# Substitutions in a minibinder against Post-GPI attachment to proteins factor 3

The target is Post-GPI attachment to proteins factor 3, from a viral metagenome.

Target sequence: MLREEIYLAGWEESKWIVMSSFFFTVPSVYAFIQEKYNLSLLLLGTSLVSANYWRKATYSWRRNLDLVFAKVSFTVFVYNGVIHVRTLPLAVSGYTGLCLLCFMYYLSNVLWNLKNEHWVTFHVSFHFLMMCEQLLILYSMM

Starting minibinder: SEAERQQLLQRLKHLAFFGDADDDPEEEIEQVIDQLLADDDDPDAEEAIQQILQAARNNQFHF

This is the structural model for those sequences.
């Protein structure tokens, strides 16, 4: 019983999140094309660090590295979104997307704490919506 | 002993929050849990372990 609680997720759950971690390579390439090399590297690192954690989801240095990259990436992109998204259609889309991705993340955590297997679906949705948000923000920074 | 229990609980906190296992985090965490439970079949020990692991799970923002 306690041995199962050493793992934050089993492979049947985390394999999908390993796959969805590579969504962040899409805005990484977009940022590279825009010659925003620091953002491109941050997104690639976020993708690889996330995949490296979720391949064996334990209490580990890989988890702590993912926590750091997630906070940095989220903060950087929210900051750039606030500064660069200035038209009404983009602002409505951007803040709606931000609310939705935050809600998917929240719901994923609620279901994870209830040990409901469907938490994975919402975490994958969180990655997808975050990718979309990052693309919108990068577009606004052109 | 209470001192030993506190040292093991502190080690569990470091393993779970800071990921500072030397080798395999699963094995090191299991060993600490086994030592905590071997001294006492007390439900309070099991609850303390669960509270530490749950706090480490909740202290997160992941991608």
């Amino acid at each position: 019983m306690l041995r199962e609680e050493i793992y934050l997720a089993g492979w049947e759950e985390s394999k999908w999140i390993v796959m969805s971690s590579f969504f962040f390579t899409v805005p990484s390439v977009y940022a590279f094309i825009q010659e925003k090399y620091n953002l491109s590297l941050l997104l690639l690192g976020t993708s690889l660090v996330s995949a490296n954690y979720w391949r064996k989801a334990t209490y580990s240095w890989r988890r702590n590295l993912d926590l750091v990259f997630a906070k940095v990436s989220f903060t950087v992109f929210v900051y750039n979104g606030v500064i660069h998204v200035r038209t009404l259609p983009l602002a409505v889309s951007g803040y709606t997307g931000l609310c939705l991705l935050c809600f998917m993340y929240y719901l994923s955590n609620v279901l994870w704490n209830l040990k409901n297997e469907h938490w994975v679906t919402f975490h994958v949705s969180f990655h997808f919506l975050m990718m979309c948000e990052q693309l919108l923000i990068l577009y606004s920074m052109m | 002993s209470e001192a030993e229990r506190q040292q093991l609980l502190q080690r569990l906190k470091h393993l779970a929050f800071f990921g500072d296992a030397d080798d395999d985090p699963e094995e090191e965490i299991e060993q600490v849990i086994d030592q905590l439970l071997a001294d006492d079949d007390d439900p309070d020990a099991e609850e303390a372990i669960q509270q530490i692991l749950q706090a480490a799970r909740n202290n997160q923002f992941h991608f």

All structures and outcomes described here are computed predictions, and none has been measured experimentally.

## Round 1: R57V, N58T, F61I

Together, R57V and N58T in the binder's third helix and F61I in its C-terminal loop score below the starting design. They remove a positive charge, an amide and an aromatic ring in favor of β-branched side chains. Neither design is placed reliably on the target, so contacts cannot explain the difference.

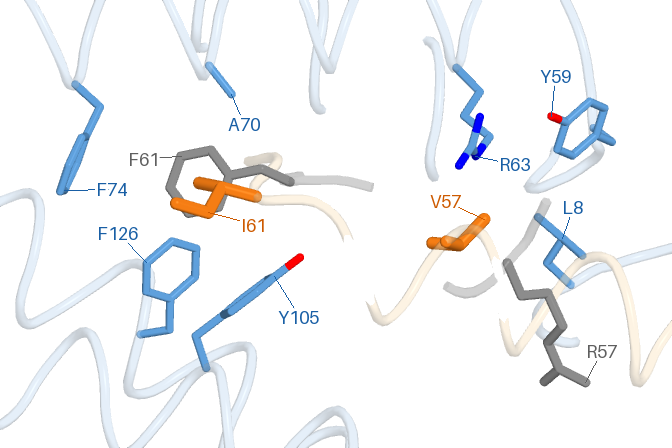
Binder substitutions F61I and R57V, with old side chains in gray, new ones in orange and target residues, including Leu8, Phe74 and Tyr105, in blue. Each close-up shows one of several predicted models, with close polar atoms joined by dashes; only those that persist from model to model count as bonds in the text.

## Round 2: D34Y, R57L, F63M

The combination of D34Y, R57L and F63M also scores below the start. Helices 2 and 3 of the binder each lose a charge, and its terminal ring becomes a flexible thioether. The binding mode remains uncertain.

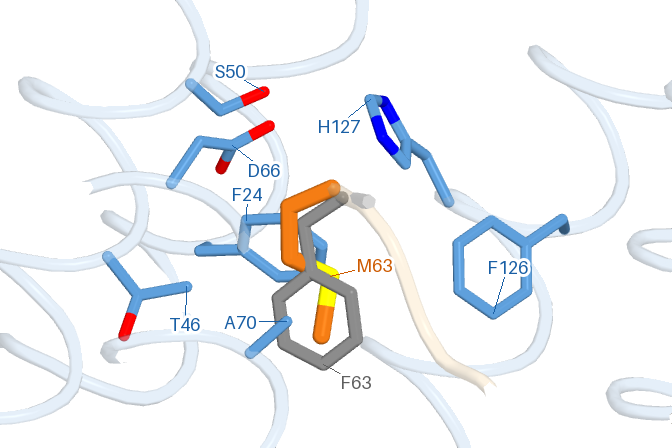
F63M among target residues Phe24, Thr46, Ala70 and Phe126.

## Round 3: F18Q, Q60L, F61L

With the loop substitutions F18Q, Q60L and F61L, the binder scores below the start. It gives up two aromatic rings and trades the amide at position 60 for a hydrocarbon, but no dependable complex shows which change matters.

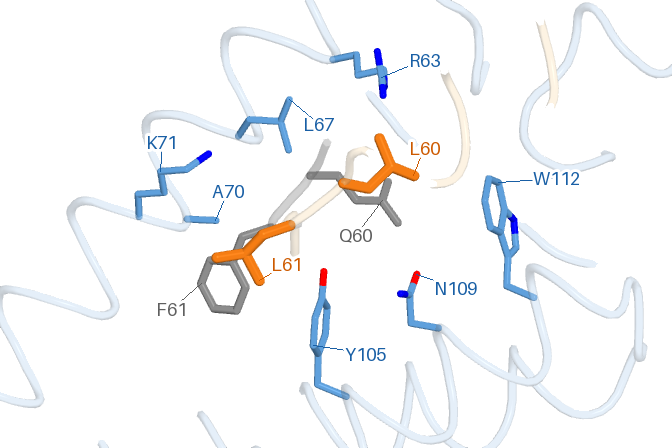
F61L and Q60L with target residues Arg63, Leu67 and Tyr105.

## Round 4: F63H

F63H alone scores below the starting design. The binder's last residue keeps a ring but becomes smaller and more polar. This suggests a preference for phenylalanine, although there are no trustworthy contacts to support the inference.

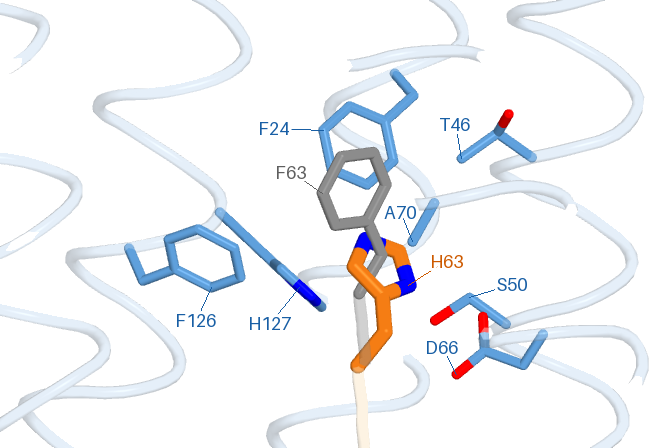
F63H with target residues Phe24, Asp66, Phe126 and His127.

## Round 5: Q50R

Q50R scores about level with the start and is not carried forward. Adding a positive charge at this point in the binder's third helix leaves its placement unresolved.

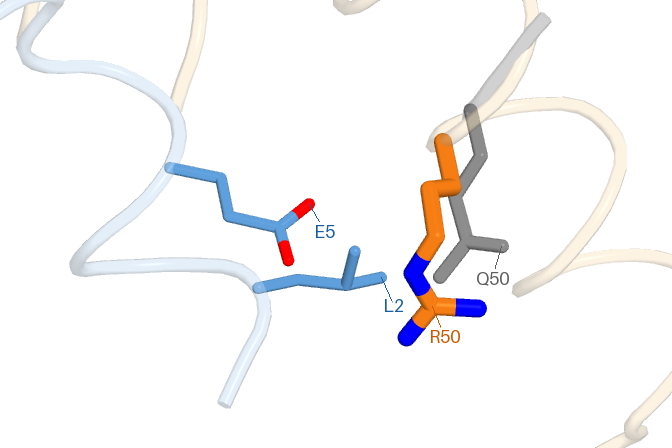
Q50R with target residues Leu2 and Glu5.

## Round 6: K13A, F18G, R57H

A variant carrying K13A, F18G and R57H scores below the start. It shortens basic side chains in helices 1 and 3 and strips a ring from the loop after helix 1. Its position on the target is too uncertain for a structural explanation.

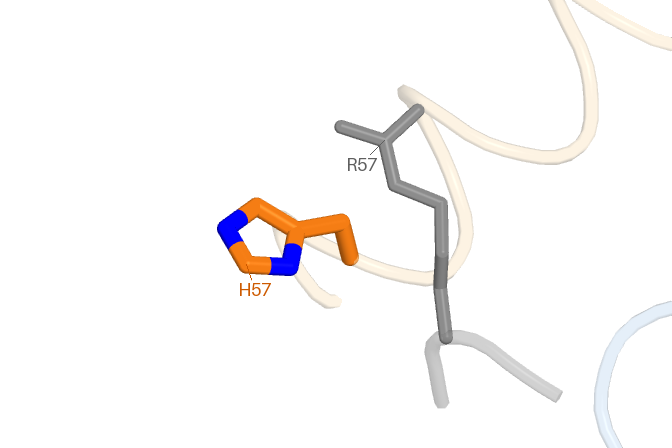
R57H, with the old binder overlaid on the new pose and no target residue near enough to draw.

## Round 7: A16K

A16K puts the design below the start. A long, charged side chain replaces a methyl group in the binder's first helix. Either size or charge could be responsible, and no reliable interface distinguishes them.

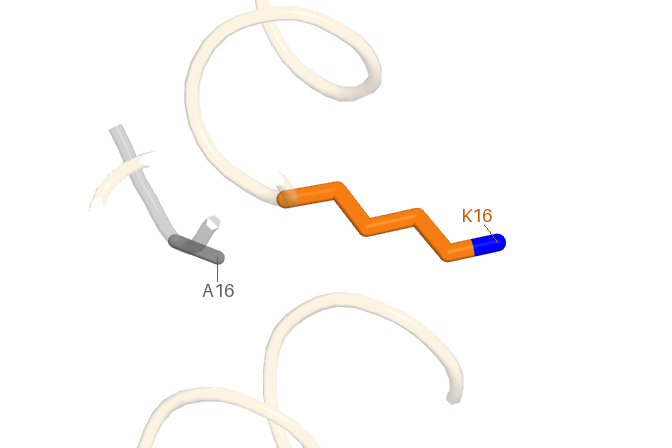
A16K, with the old binder superimposed on the new pose and no target residue within drawing range.

## Round 8: Q60H

Q60H leaves the score essentially unchanged. Exchanging one polar side chain for another in the C-terminal loop does not settle where the binder sits, and the starting design remains the running best.

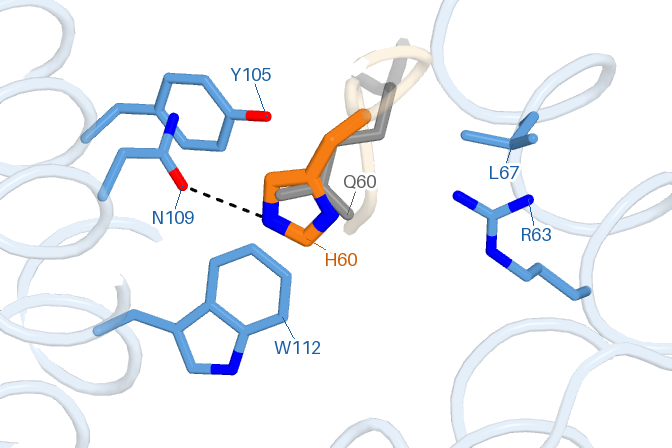
Q60H with target residues Arg63, Leu67 and Tyr105.

## Round 9: F18Q, G19T, D20N

The adjacent substitutions F18Q, G19T and D20N, in the loop after helix 1, score far above the start, and this variant becomes the running best. The binder now has a well-defined predicted position. Its Gln18 only grazes target Asn64, its Thr19 rests against target Leu67, and the backbone of its Asn20 hydrogen-bonds to target Asn64.

Threonine offers a packing surface that glycine lacks and may stiffen the loop, while asparagine removes a negative charge. None of the three can be credited alone, and F18Q was also part of the lower-scoring set in round 3.

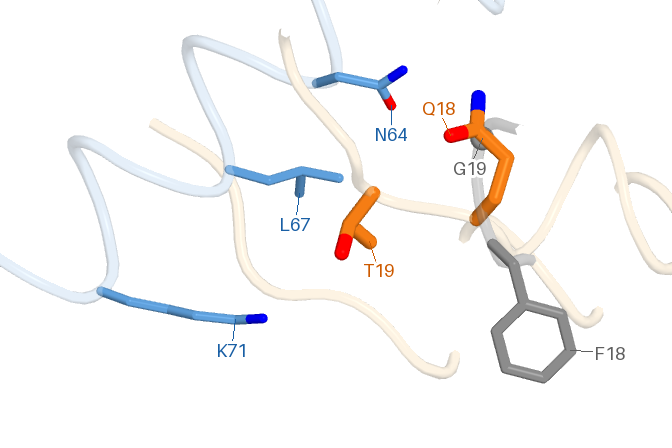
G19T and F18Q with target residues Asn64, Leu67 and Lys71, the old binder being overlaid on the new pose.

## Round 10: D23F, P25A, I29Y

Adding D23F, P25A and I29Y gives a design that scores below the running best. In the binder's loop, Phe23 lies against target Trp61, whereas the Asp23 backbone hydrogen-bonds to target Asn64. In helix 2, the packing of Pro25 against target Tyr59 and Ser60 dwindles to a light touch of Ala25 on Tyr59. Binder Tyr29 retains the contacts of isoleucine with target Ile6 and Tyr59 and adds a hydrogen bond to the Ile6 backbone.

The binder also shifts. Although its Ala21 gains contacts with target Ser60 and Asn64, its Thr19 and Asn20 lose those seen in round 9, a disturbance that may outweigh the gains.

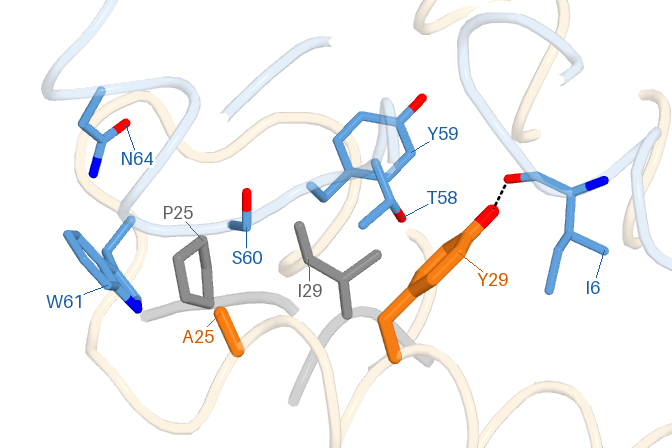
I29Y and P25A with target residues Ile6, Tyr59 and Ser60.

## Round 11: E26R

E26R, a charge reversal in helix 2, scores far below the running best. Binder Glu26 forms salt bridges with target Lys56 and Arg62, hydrogen-bonds to target Thr58 and fits against target Leu2, Thr58 and Ser60. Arginine loses these interactions, keeps only the main-chain hydrogen bond with target Tyr59, and brings a positive charge close to Lys56. This basic patch appears to call for an acidic partner.

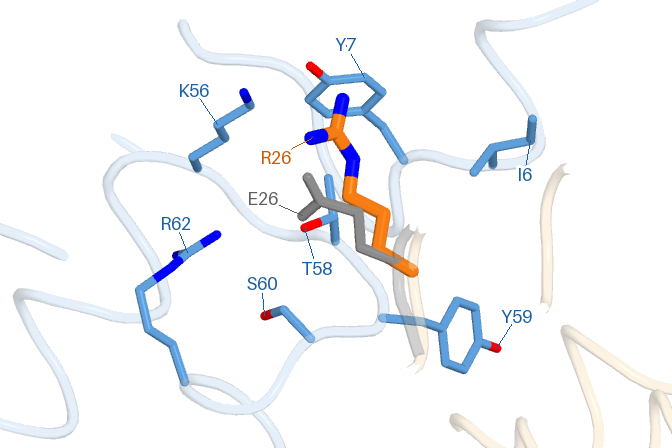
E26R with target residues Lys56, Thr58, Tyr59 and Arg62.

## Round 12: A16L, E26D, F63L

Combined, A16L, E26D and F63L score far below the running best, and the binder no longer docks reliably. In the running best, binder Ala16 sits against target Tyr59, and binder Phe63 occupies a largely hydrophobic pocket of target Phe24, Thr46, Ala70, Phe126 and Met130.

Leucine may crowd the first site and underfill the second. Aspartate preserves the charge at binder position 26 but may be too short for the salt bridges. This round cannot separate these possibilities.

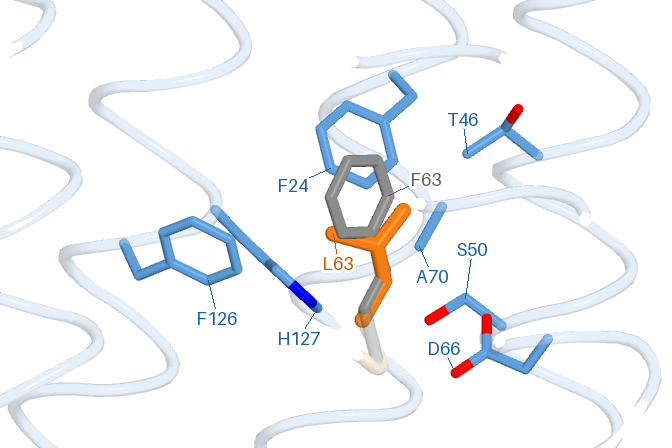
F63L among target residues Phe24, Thr46, Ala70 and Phe126.

## Round 13: L37Y

L37Y scores above the running best and is carried forward. In the binder's second helix, Leu37 makes only marginal contact with target Arg3 and Glu5, whereas Tyr37 lies against both and hydrogen-bonds to Glu5. A longer side chain with a polar tip plausibly suits this charged surface.

Changes elsewhere may contribute. Binder His62 gains contacts with target Tyr53 and Tyr105, and binder Glu46 is no longer close to the like charge of target Glu5, although binder Glu30 loses a hydrogen bond to the target's Arg3 backbone.

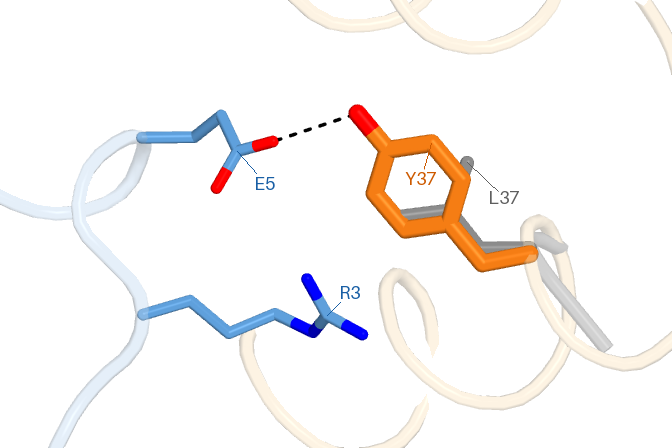
L37Y with target residues Arg3 and Glu5.

## Round 14: D23V, V32T, Q50R

With D23V, V32T and Q50R, the score falls far below that of the new running best. Direct contacts explain little: binder Asp23 only brushes target Trp61 and Asn64, binder Gln50 only brushes target Glu5, and neither binder Val32 nor any replacement engages the target consistently.

Elsewhere, binder Glu26 and Glu30 lose contact with target Leu2, and binder Ile29 with target Ile6, suggesting an indirect effect on helix 2. Q50R was neutral in round 5, but in a different background, so it cannot be excluded as a cause.

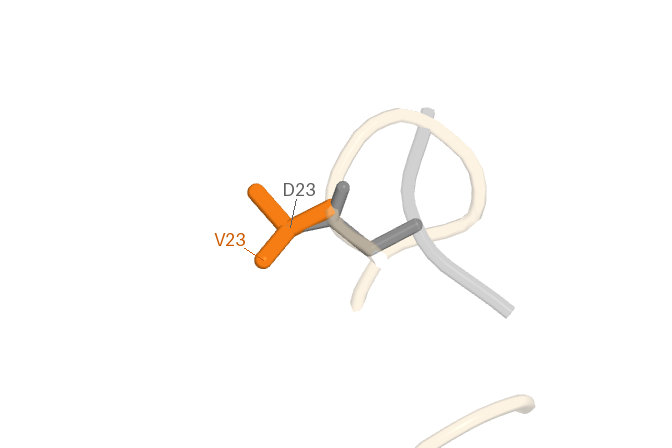
D23V, with the old binder overlaid on the new pose and no target residue close enough to show.

## Round 15: F63G

F63G scores far below the running best and leaves the binder without a dependable placement. Glycine removes the ring that fills the pocket around target Phe24, Phe126 and Met130. The Phe63 backbone also hydrogen-bonds to target Trp54, Asp66, His123 and His127, and the ring probably helps hold it there. This single substitution supports an anchoring role for binder Phe63, consistent with round 4.

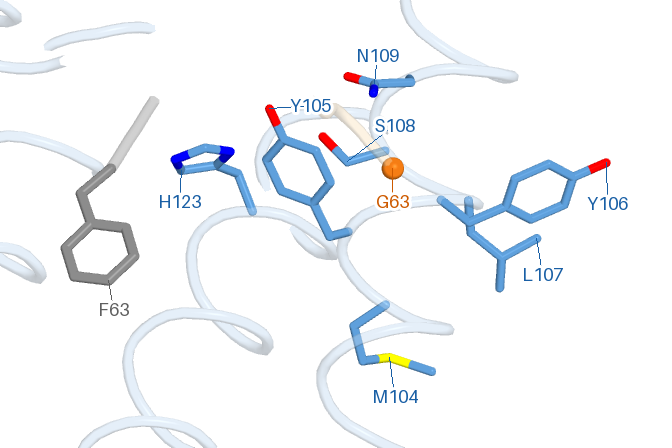
F63G, with the variant overlaid on the earlier design's pose and target residues including Tyr105, Asn109 and His123.

## Round 16: H62F

The C-terminal loop substitution H62F scores far below the running best. Binder His62 hydrogen-bonds to target Tyr53 and nestles against target Tyr53, Trp54 and Tyr105. Phenylalanine keeps the Trp54 contact and a backbone hydrogen bond to Tyr105, but leaves Tyr53 and meets target Leu8, Trp112, Trp119 and His123 instead. Binder Arg57 also loses its hydrogen bond to target Asn109. The added nonpolar contact apparently fails to compensate for the lost polar interactions.

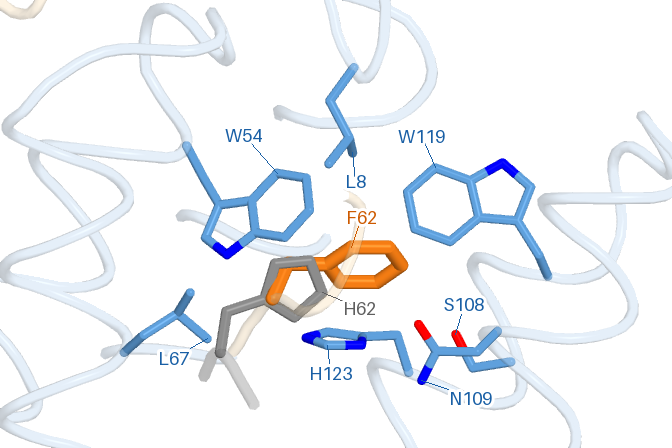
H62F with target residues Leu8, Trp54, Trp119 and His123.

## Final design

The best design overall comes from round 13 and carries F18Q, G19T, D20N and L37Y. It scores far above the start, and its interface is predicted with confidence.

Final sequence: SEAERQQLLQRLKHLAFQTNADDDPEEEIEQVIDQLYADDDDPDAEEAIQQILQAARNNQFHF

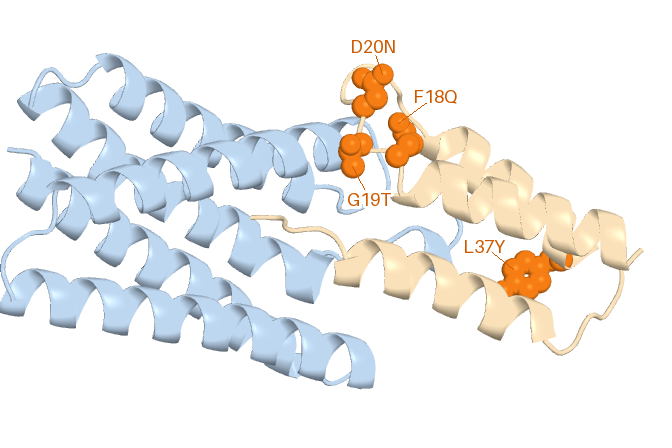
The whole final complex, with the target in pale blue, the binder in pale orange and side chains that differ from the start as orange spheres.

## What the predictions favor

At the binder's C terminus, the predictions favor phenylalanine at position 63 for the hydrophobic pocket and a hydrogen-bonding histidine at 62 for target Tyr53. Binder Phe61 adds packing against target Phe74 and Tyr105, and binder Arg57 against target Leu8 and Trp112, though neither is tested alone.

Along helix 2, they favor glutamate at 26 opposite target Lys56 and Arg62, and tyrosine at 37 against target Arg3 and Glu5. In the preceding binder loop, the neutral polar residues Gln18, Thr19 and Asn20 are favored as a group beside target Asn64 and Leu67.

The predictions argue against a positive charge at binder position 26, a smaller or more polar side chain at 63, and a purely hydrophobic ring at 62. They also suggest caution with combined substitutions around the start of helix 2, where existing contacts can be lost even as new ones form.